# Minibinder design against 7,8-dihydroneopterin aldolase

The target was 7,8-dihydroneopterin aldolase from Bacillota.

Target sequence: MCIMAGPDIIHLRGLDFYAFHGVLPEEHKLGQRFIVDLDLYLDLRKAGSSDEVKDTVNYGDVYLTVKECAEGDPVNLLERLAERIAQTVLERFACSEVRVEVHKAQAPVPGIFRDIAVEIRRGNDEIRSGKDEIRRKKEQ

Starting binder: NRRERIRRDYLKIQEELFKAVREELKEIEAQGDDAASERKMRRAGAEYHRARDSEYANYERKMAAA

Predicted complex (target, then binder):
Amino acid sequence: MCIMAGPDIIHLRGLDFYAFHGVLPEEHKLGQRFIVDLDLYLDLRKAGSSDEVKDTVNYGDVYLTVKECAEGDPVNLLERLAERIAQTVLERFACSEVRVEVHKAQAPVPGIFRDIAVEIRRGNDEIRSGKDEIRRKKEQ
Amino acid sequence: NRRERIRRDYLKIQEELFKAVREELKEIEAQGDDAASERKMRRAGAEYHRARDSEYANYERKMAAA
């Protein structure tokens, strides 16, 4: 159903990092490959008309931000890494929502699998729920 | 059956690869905690992942032939 077209999307696919996240001591010592897919939800119409970088989100800067998160201090959980990426991107860039998918295909767990991944979606609650946030502050 | 044997064999190889790299890490750690040790651990990790990926490809090939 197309009545409610969603916002436009900028896709960053297959961002490849070597890092030391994981719960196992061996993961913290050996490292492994992590692949990040990222969707940025925003309205691209203004930039499409103006041809001005200031009217969009610079995906080069987004890449560097994700790199900083992925290659930063190790965390234990994929969920935590995905959250770090989502929150940092929402803090630094003007998008209404992000989808973050983090892949851990080389996880040294016993089992037969091609990939292990987590996917999260996070919105800018202050923009989307600013009315609710103002109400909560007044009730304090 | 053949498929069950292929799965069991791959899981055993997987276990052996992890045990081997874990022992290598212990040896590297015994030598010190410096830049040389860090490079050796990174090399060990790369080799482990290449070996595991290669054996997964072997597993897939055997399963396709079974």

All structures and effects described here were computed, and none was confirmed by experiment.

## Design 1

F18W, in the binder's first helix, was expected to enhance affinity over the starting design and was carried forward. The phenylalanine had rested against target E26 and P108, and the larger indole kept those contacts while also reaching L24, probably covering this patch more fully. Elsewhere, binder M41 met target K29 and binder R42 met target Y18, while binder Y48 left target P108.

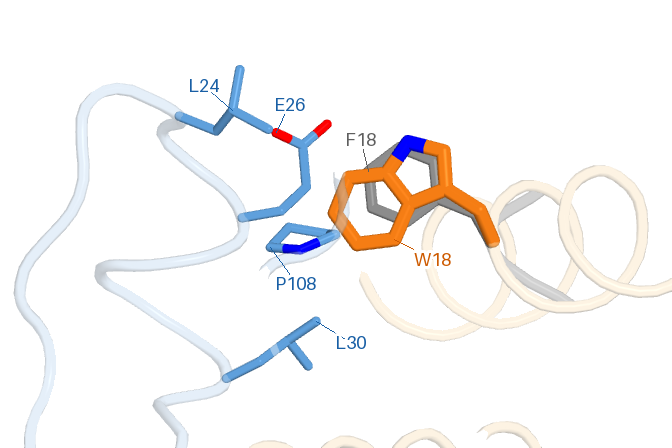
F18W beside target L24, E26 and P108, with the old side chain in gray, the new one in orange and target residues in blue. In every panel, a dashed line is a polar contact in that particular model; the text goes by what most predictions agree on, which may be fewer bonds.

## Design 2

Q14M, W18I and Y56W together were expected to reduce affinity sharply and were not kept. Methionine could not replace the hydrogen bond from binder Q14 to the backbone of target G111. Isoleucine gave up target L24 and E26, lying instead along P108, V109 and P110, and binder R52 lost its bond to the target V109 backbone. W56, in the second helix, spread across target I112, F113 and R114, but the added packing apparently did not offset the losses.

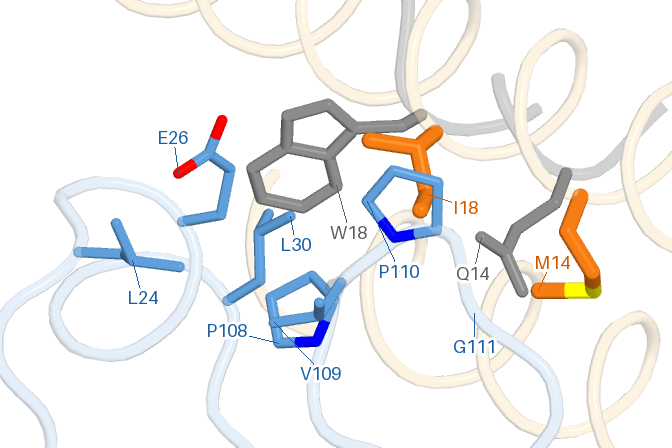
W18I and Q14M with target L24, E26, P108, V109, P110 and G111.

## Design 3

A large reduction in affinity was expected from E29F, A44S and Y59A, so the F18W binder remained the best design so far. Binder E29 had formed a salt bridge with target K29, A44 had grazed target L30, and Y59 had leaned on target I112. The variant could not be placed reliably on the target. Losing the charge pair or the aromatic packing may have mattered, but the effects could not be separated.

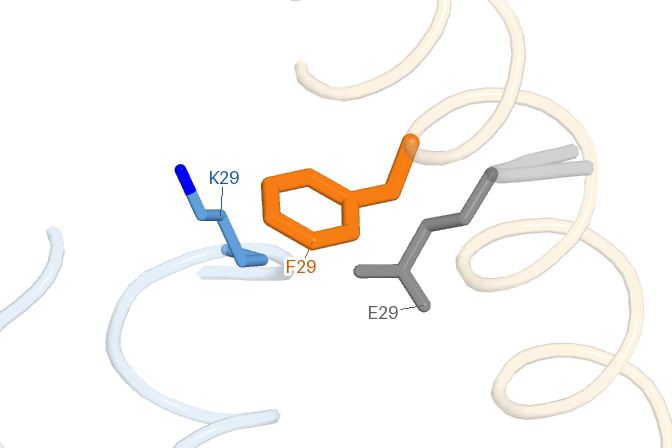
E29F next to target K29.

## Design 4

Y10H, L25F and R52L were expected to reduce affinity greatly and were discarded. Previously, binder Y10 had contacted target I112, L25 had fitted against target E26 and L30, and R52 had donated a hydrogen bond to the target V109 backbone. A leucine side chain cannot make that bond, and phenylalanine may have been too bulky at position 25, although no dependable complex emerged to support either explanation.

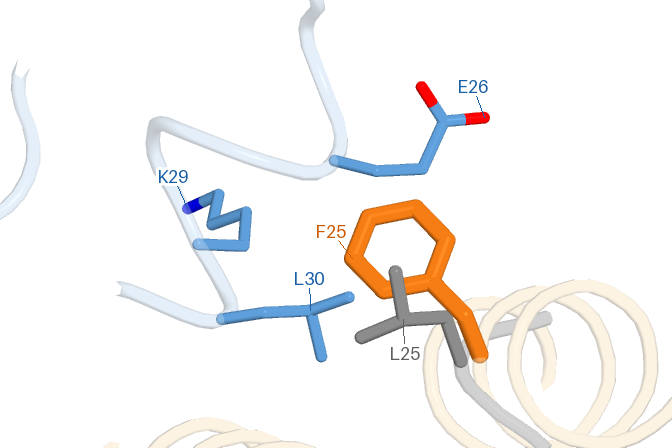
L25F among target E26, K29 and L30.

## Design 5

With L11Y and G45F, affinity was expected to fall steeply, and neither was retained. Binder L11 had lain against target G111 and I112, while G45 had sat just within reach of target Y18 and L30. A ring in place of glycine could have crowded the second helix away from the target, but the variant's binding mode was too uncertain to tell.

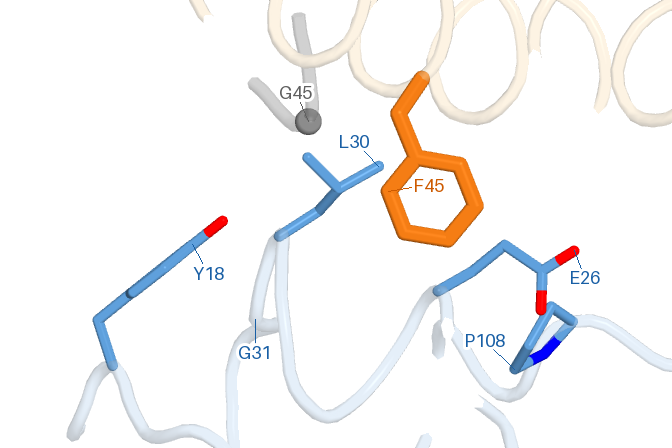
G45F with target Y18, L30, G31 and P108.

## Design 6

The pair L11K and R52W was expected to reduce affinity substantially and was dropped. K11 still touched target I112 but no longer G111. W52 packed against target Q106 and F113 at the expense of the arginine's hydrogen bond to the V109 backbone. Binder H49 gained contacts with target Y18 and Q106, while binder R42 lost Y18. The new interactions seemed a poor exchange for the original hold on the target loop.

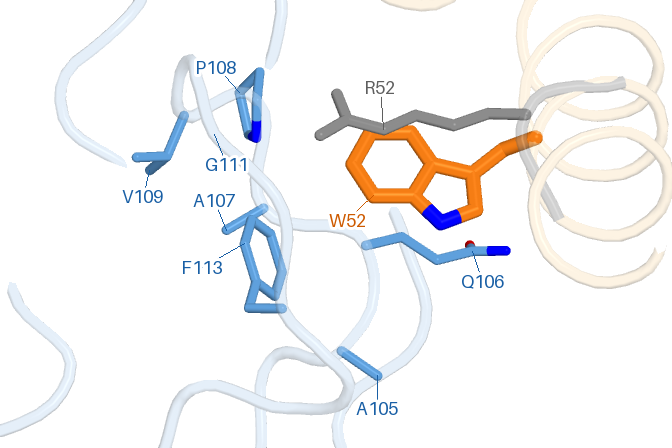
R52W beside target Q106, V109 and F113.

## Design 7

W18V with Y56W was also rejected, as the combination was expected to reduce affinity severely. Binder W18 had spanned target L24, E26 and P108, and Y56 had rested on target F113. Valine was probably too short to cover the same surface, but the variant had no trustworthy placement. As in design 2, a smaller residue 18 accompanied Y56W, so neither change could be blamed alone.

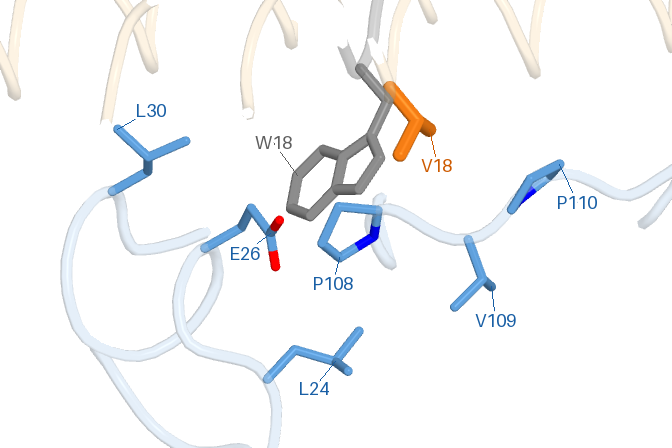
W18V facing target L24, E26 and P108.

## Design 8

Expected affinity was much reduced by Y10Q and G45L, leaving F18W as the only mutation carried forward. Glutamine removed the ring that had packed against target I112, and leucine added bulk where glycine had approached target Y18 and L30. The new contacts could not be established. Both larger residues tried at binder position 45 appeared in poorly faring designs, suggesting limited room, though neither was tested by itself.

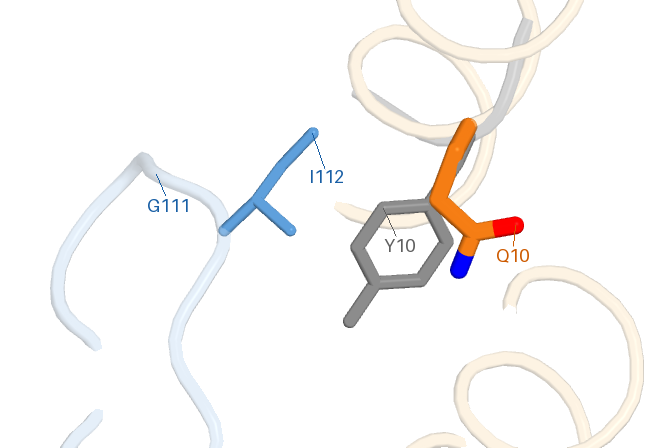
Y10Q near target G111 and I112, with the variant superimposed on the earlier design's pose.

## Design 9

A46M, H49N and R52K, all in the second helix, were expected to enhance affinity, and this became the best design so far. Where alanine had only brushed target Y18, M46 packed against it and hydrogen-bonded to it through the binder backbone. N49 kept the histidine's bond to the target G31 backbone and its packing on Q32 and Q106, and added a hydrogen bond to Y18. K52 bonded to the backbone of target Q106 instead of V109. Closer engagement of target Y18 was a plausible source of the gain, but the credit belonged to the set.

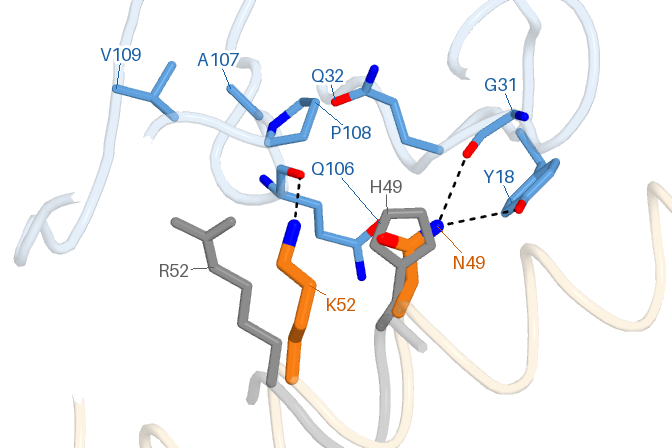
H49N and R52K with target Y18, G31, Q32, Q106 and V109.

## Design 10

On that new background, M46L and N49E were expected to reduce affinity markedly and were not adopted. L46 still packed against target Y18, but the backbone hydrogen bond disappeared. E49 bonded to the backbone of target R33 and gave up Y18 and G31, and binder R42 lost contact with target F20. Unlike asparagine, a charged glutamate side chain cannot donate a hydrogen bond, which may explain part of the rearrangement.

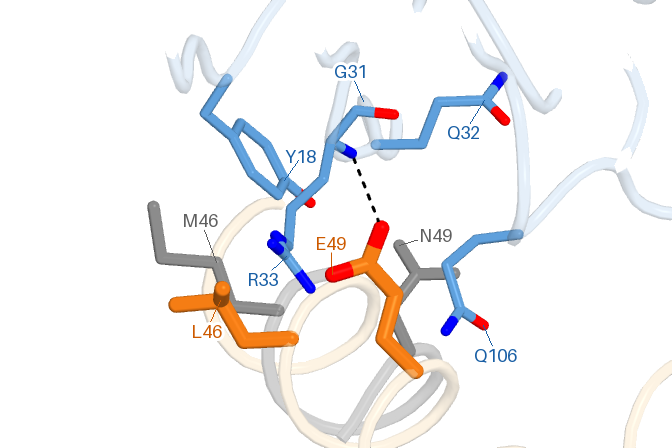
N49E and M46L beside target Y18, G31, Q32, R33 and Q106.

## Design 11

R22E, E29G and A44L were expected to reduce affinity relative to design 9 and were set aside. Binder R22 had formed a salt bridge with target E26, whereas E22 put a negative charge beside that acid. G29 abolished the salt bridge to target K29, and glycine also tends to destabilize helices. L44 made fuller contact with target L30, apparently too little to make up for the lost charge pairing.

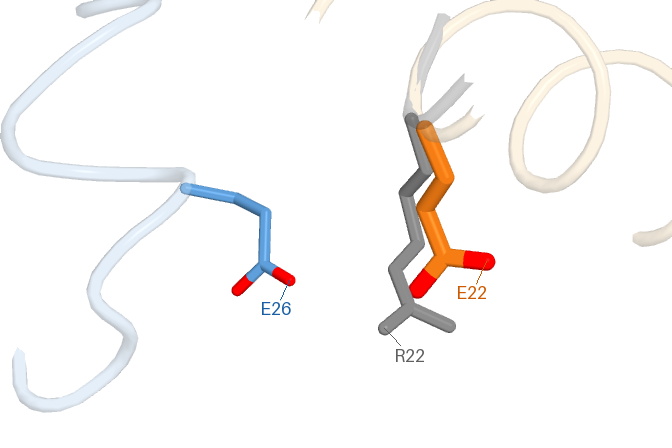
R22E opposite target E26.

## Design 12

Combining E29Q, R42D and N49Q was expected to reduce affinity strongly, so design 9 stood. Q29 stayed against target K29 without a salt bridge. The short D42 scarcely reached target F20, where arginine had packed against both Y18 and F20. Q49 preserved the bond to the target G31 backbone, but neither it nor binder M46 was hydrogen-bonded to target Y18 any longer. As in design 10, a looser hold on that tyrosine was a likely contributor.

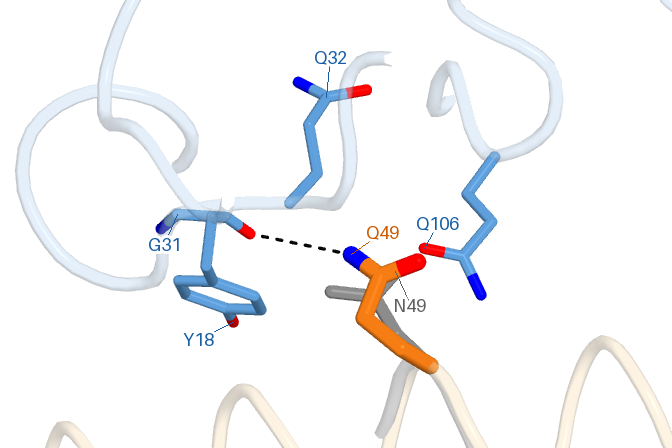
N49Q with target Y18, G31, Q32 and Q106.

## Design 13

Y56F alone was expected to leave affinity essentially unchanged, and the tyrosine was kept. Either ring lay against target F113 and R114. This suggested that the aromatic surface did the work at binder position 56, with little help from the hydroxyl.

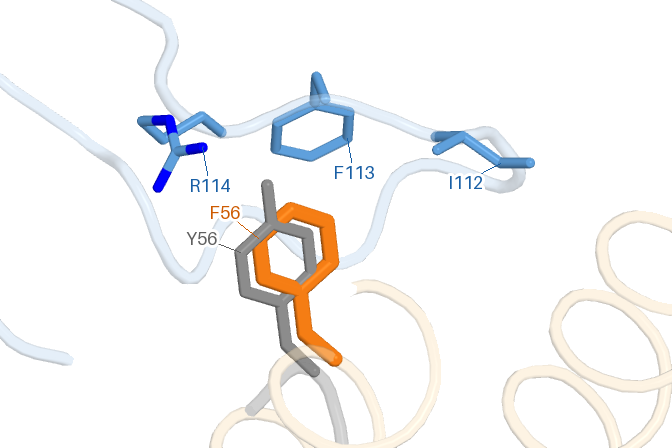
Y56F beside target I112, F113 and R114.

## Design 14

Reduced affinity was expected for Q14L with W18F, and both were left behind. Leucine lost the hydrogen bond to the target G111 backbone and made only glancing contact there. The return to phenylalanine preserved packing on target E26 and P108 but gave up L24. The result fitted the preference for tryptophan seen in design 1, and the missing polar bond may have added to the cost.

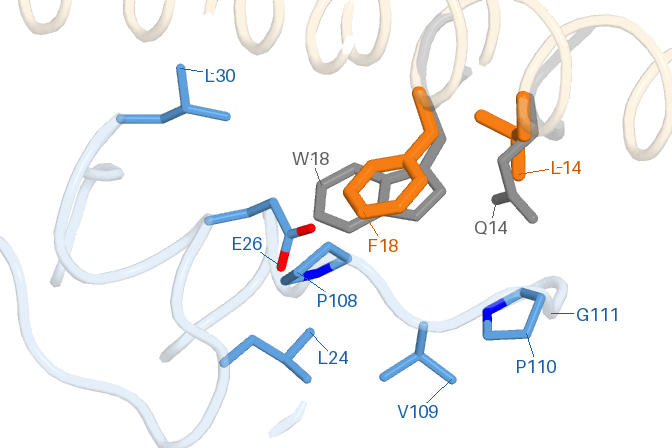
W18F and Q14L with target L24, E26, P108 and G111.

## Design 15

W18F paired with E29Q was expected to reduce affinity as well, and design 9 remained the best design so far. Binder F18 again fell short of target L24, while the neutral Q29 lost the salt bridge and hardly met target K29. Every replacement of binder E29 had come in a design that fared worse, consistent with a useful charge pair, although other mutations were always present.

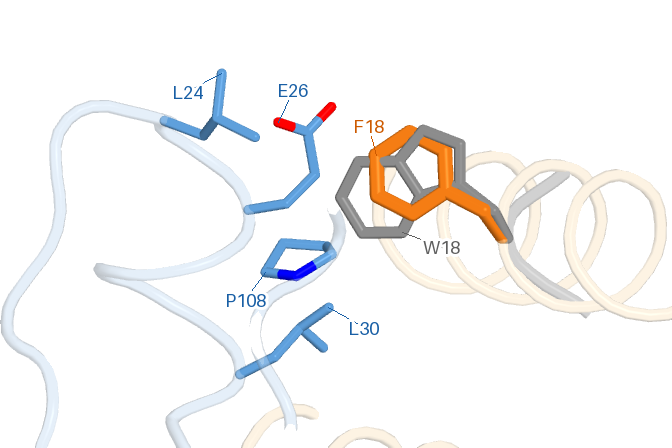
W18F near target L24, E26, L30 and P108.

## Design 16

Q14K and R42K were expected to enhance affinity, and both were carried forward. K14 kept the hydrogen bond to the target G111 backbone and added another to the backbone of V109, an arrangement suited to a flexible side chain ending in an ammonium group. K42 lay against target Y18 and F20 much as arginine had. The visible change was therefore at position 14, but no design separated the two mutations.

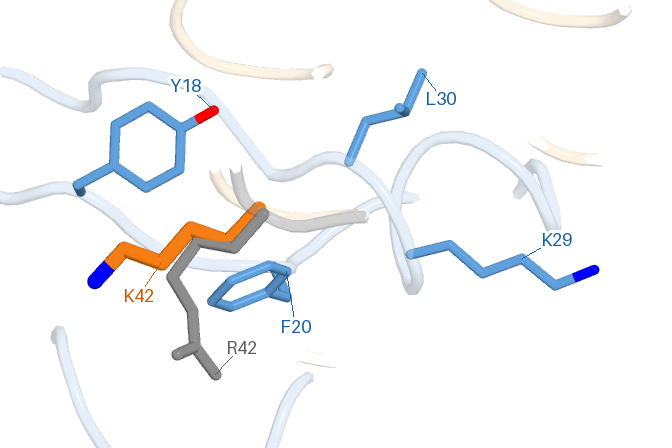
R42K alongside target Y18 and F20.

## Design 17

Adding A44Q to design 16 was expected to make little difference to affinity, so alanine stayed. Both side chains only skimmed target L30. This second-helix position probably lay at the edge of the interface, where a longer polar residue could be accommodated without finding a partner.

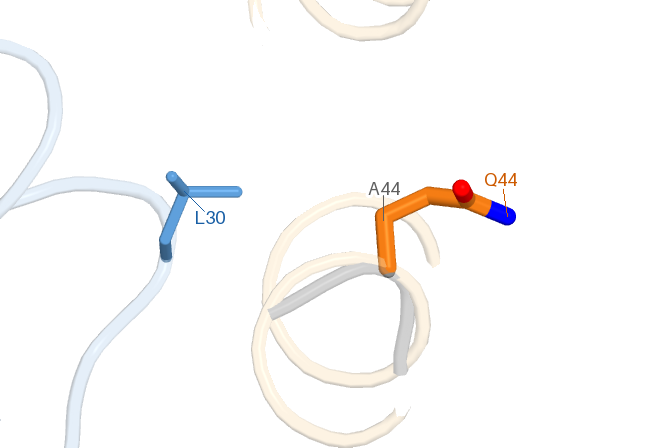
A44Q near target L30.

## The resulting binder

Design 16 was the best overall. It carried Q14K, F18W, R42K, A46M, H49N and R52K, had a confidently modelled interface, and was expected to enhance affinity greatly over the starting binder.

Final sequence: NRRERIRRDYLKIKEELWKAVREELKEIEAQGDDAASERKMKRAGMEYNRAKDSEYANYERKMAAA

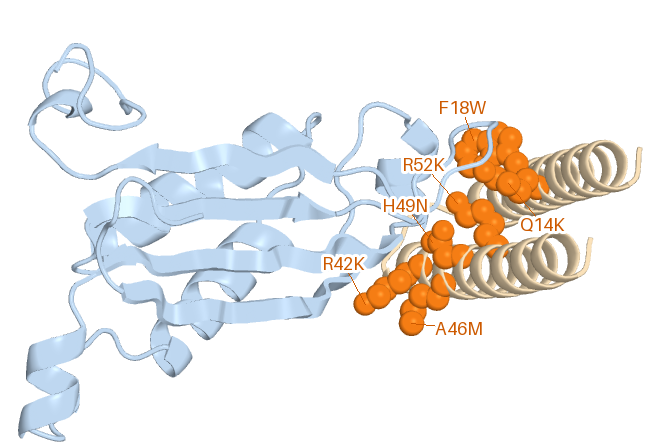
The final complex, with the target in pale blue, the binder in pale orange and side chains that differ from the start as orange spheres.

## What this target wanted from a binder

On the first helix, the predictions favored tryptophan at position 18, covering target L24, E26 and P108; this was the only gain traced to a single mutation. They also favored a hydrogen-bond donor such as K14 facing the backbone of target V109 and G111, and complementary charges, with binder R22 opposite target E26 and binder E29 opposite target K29. Binder R7, Y10 and L11, joined by Y59 from the second helix, packed around target I112, while the aliphatic V21 and L25 covered target L30.

On the second helix, the favored design surrounded target Y18 with a long basic residue at 42, methionine at 46 and asparagine at 49, which also bonded to the target G31 backbone. Binder K52 and D53 hydrogen-bonded to target Q106, with D53 also pairing with target R33. Either tyrosine or phenylalanine served at binder position 56, and position 44 accepted alanine or glutamine.

The predictions disfavored designs that shrank binder residue 18, put bulk at G45, placed acids at 22, 42 or 49, removed the charge at 29, or replaced the polar residues at 14 and 52 with hydrophobic ones. Most of these warnings came from combined mutations, so they applied more firmly to those combinations than to any single change.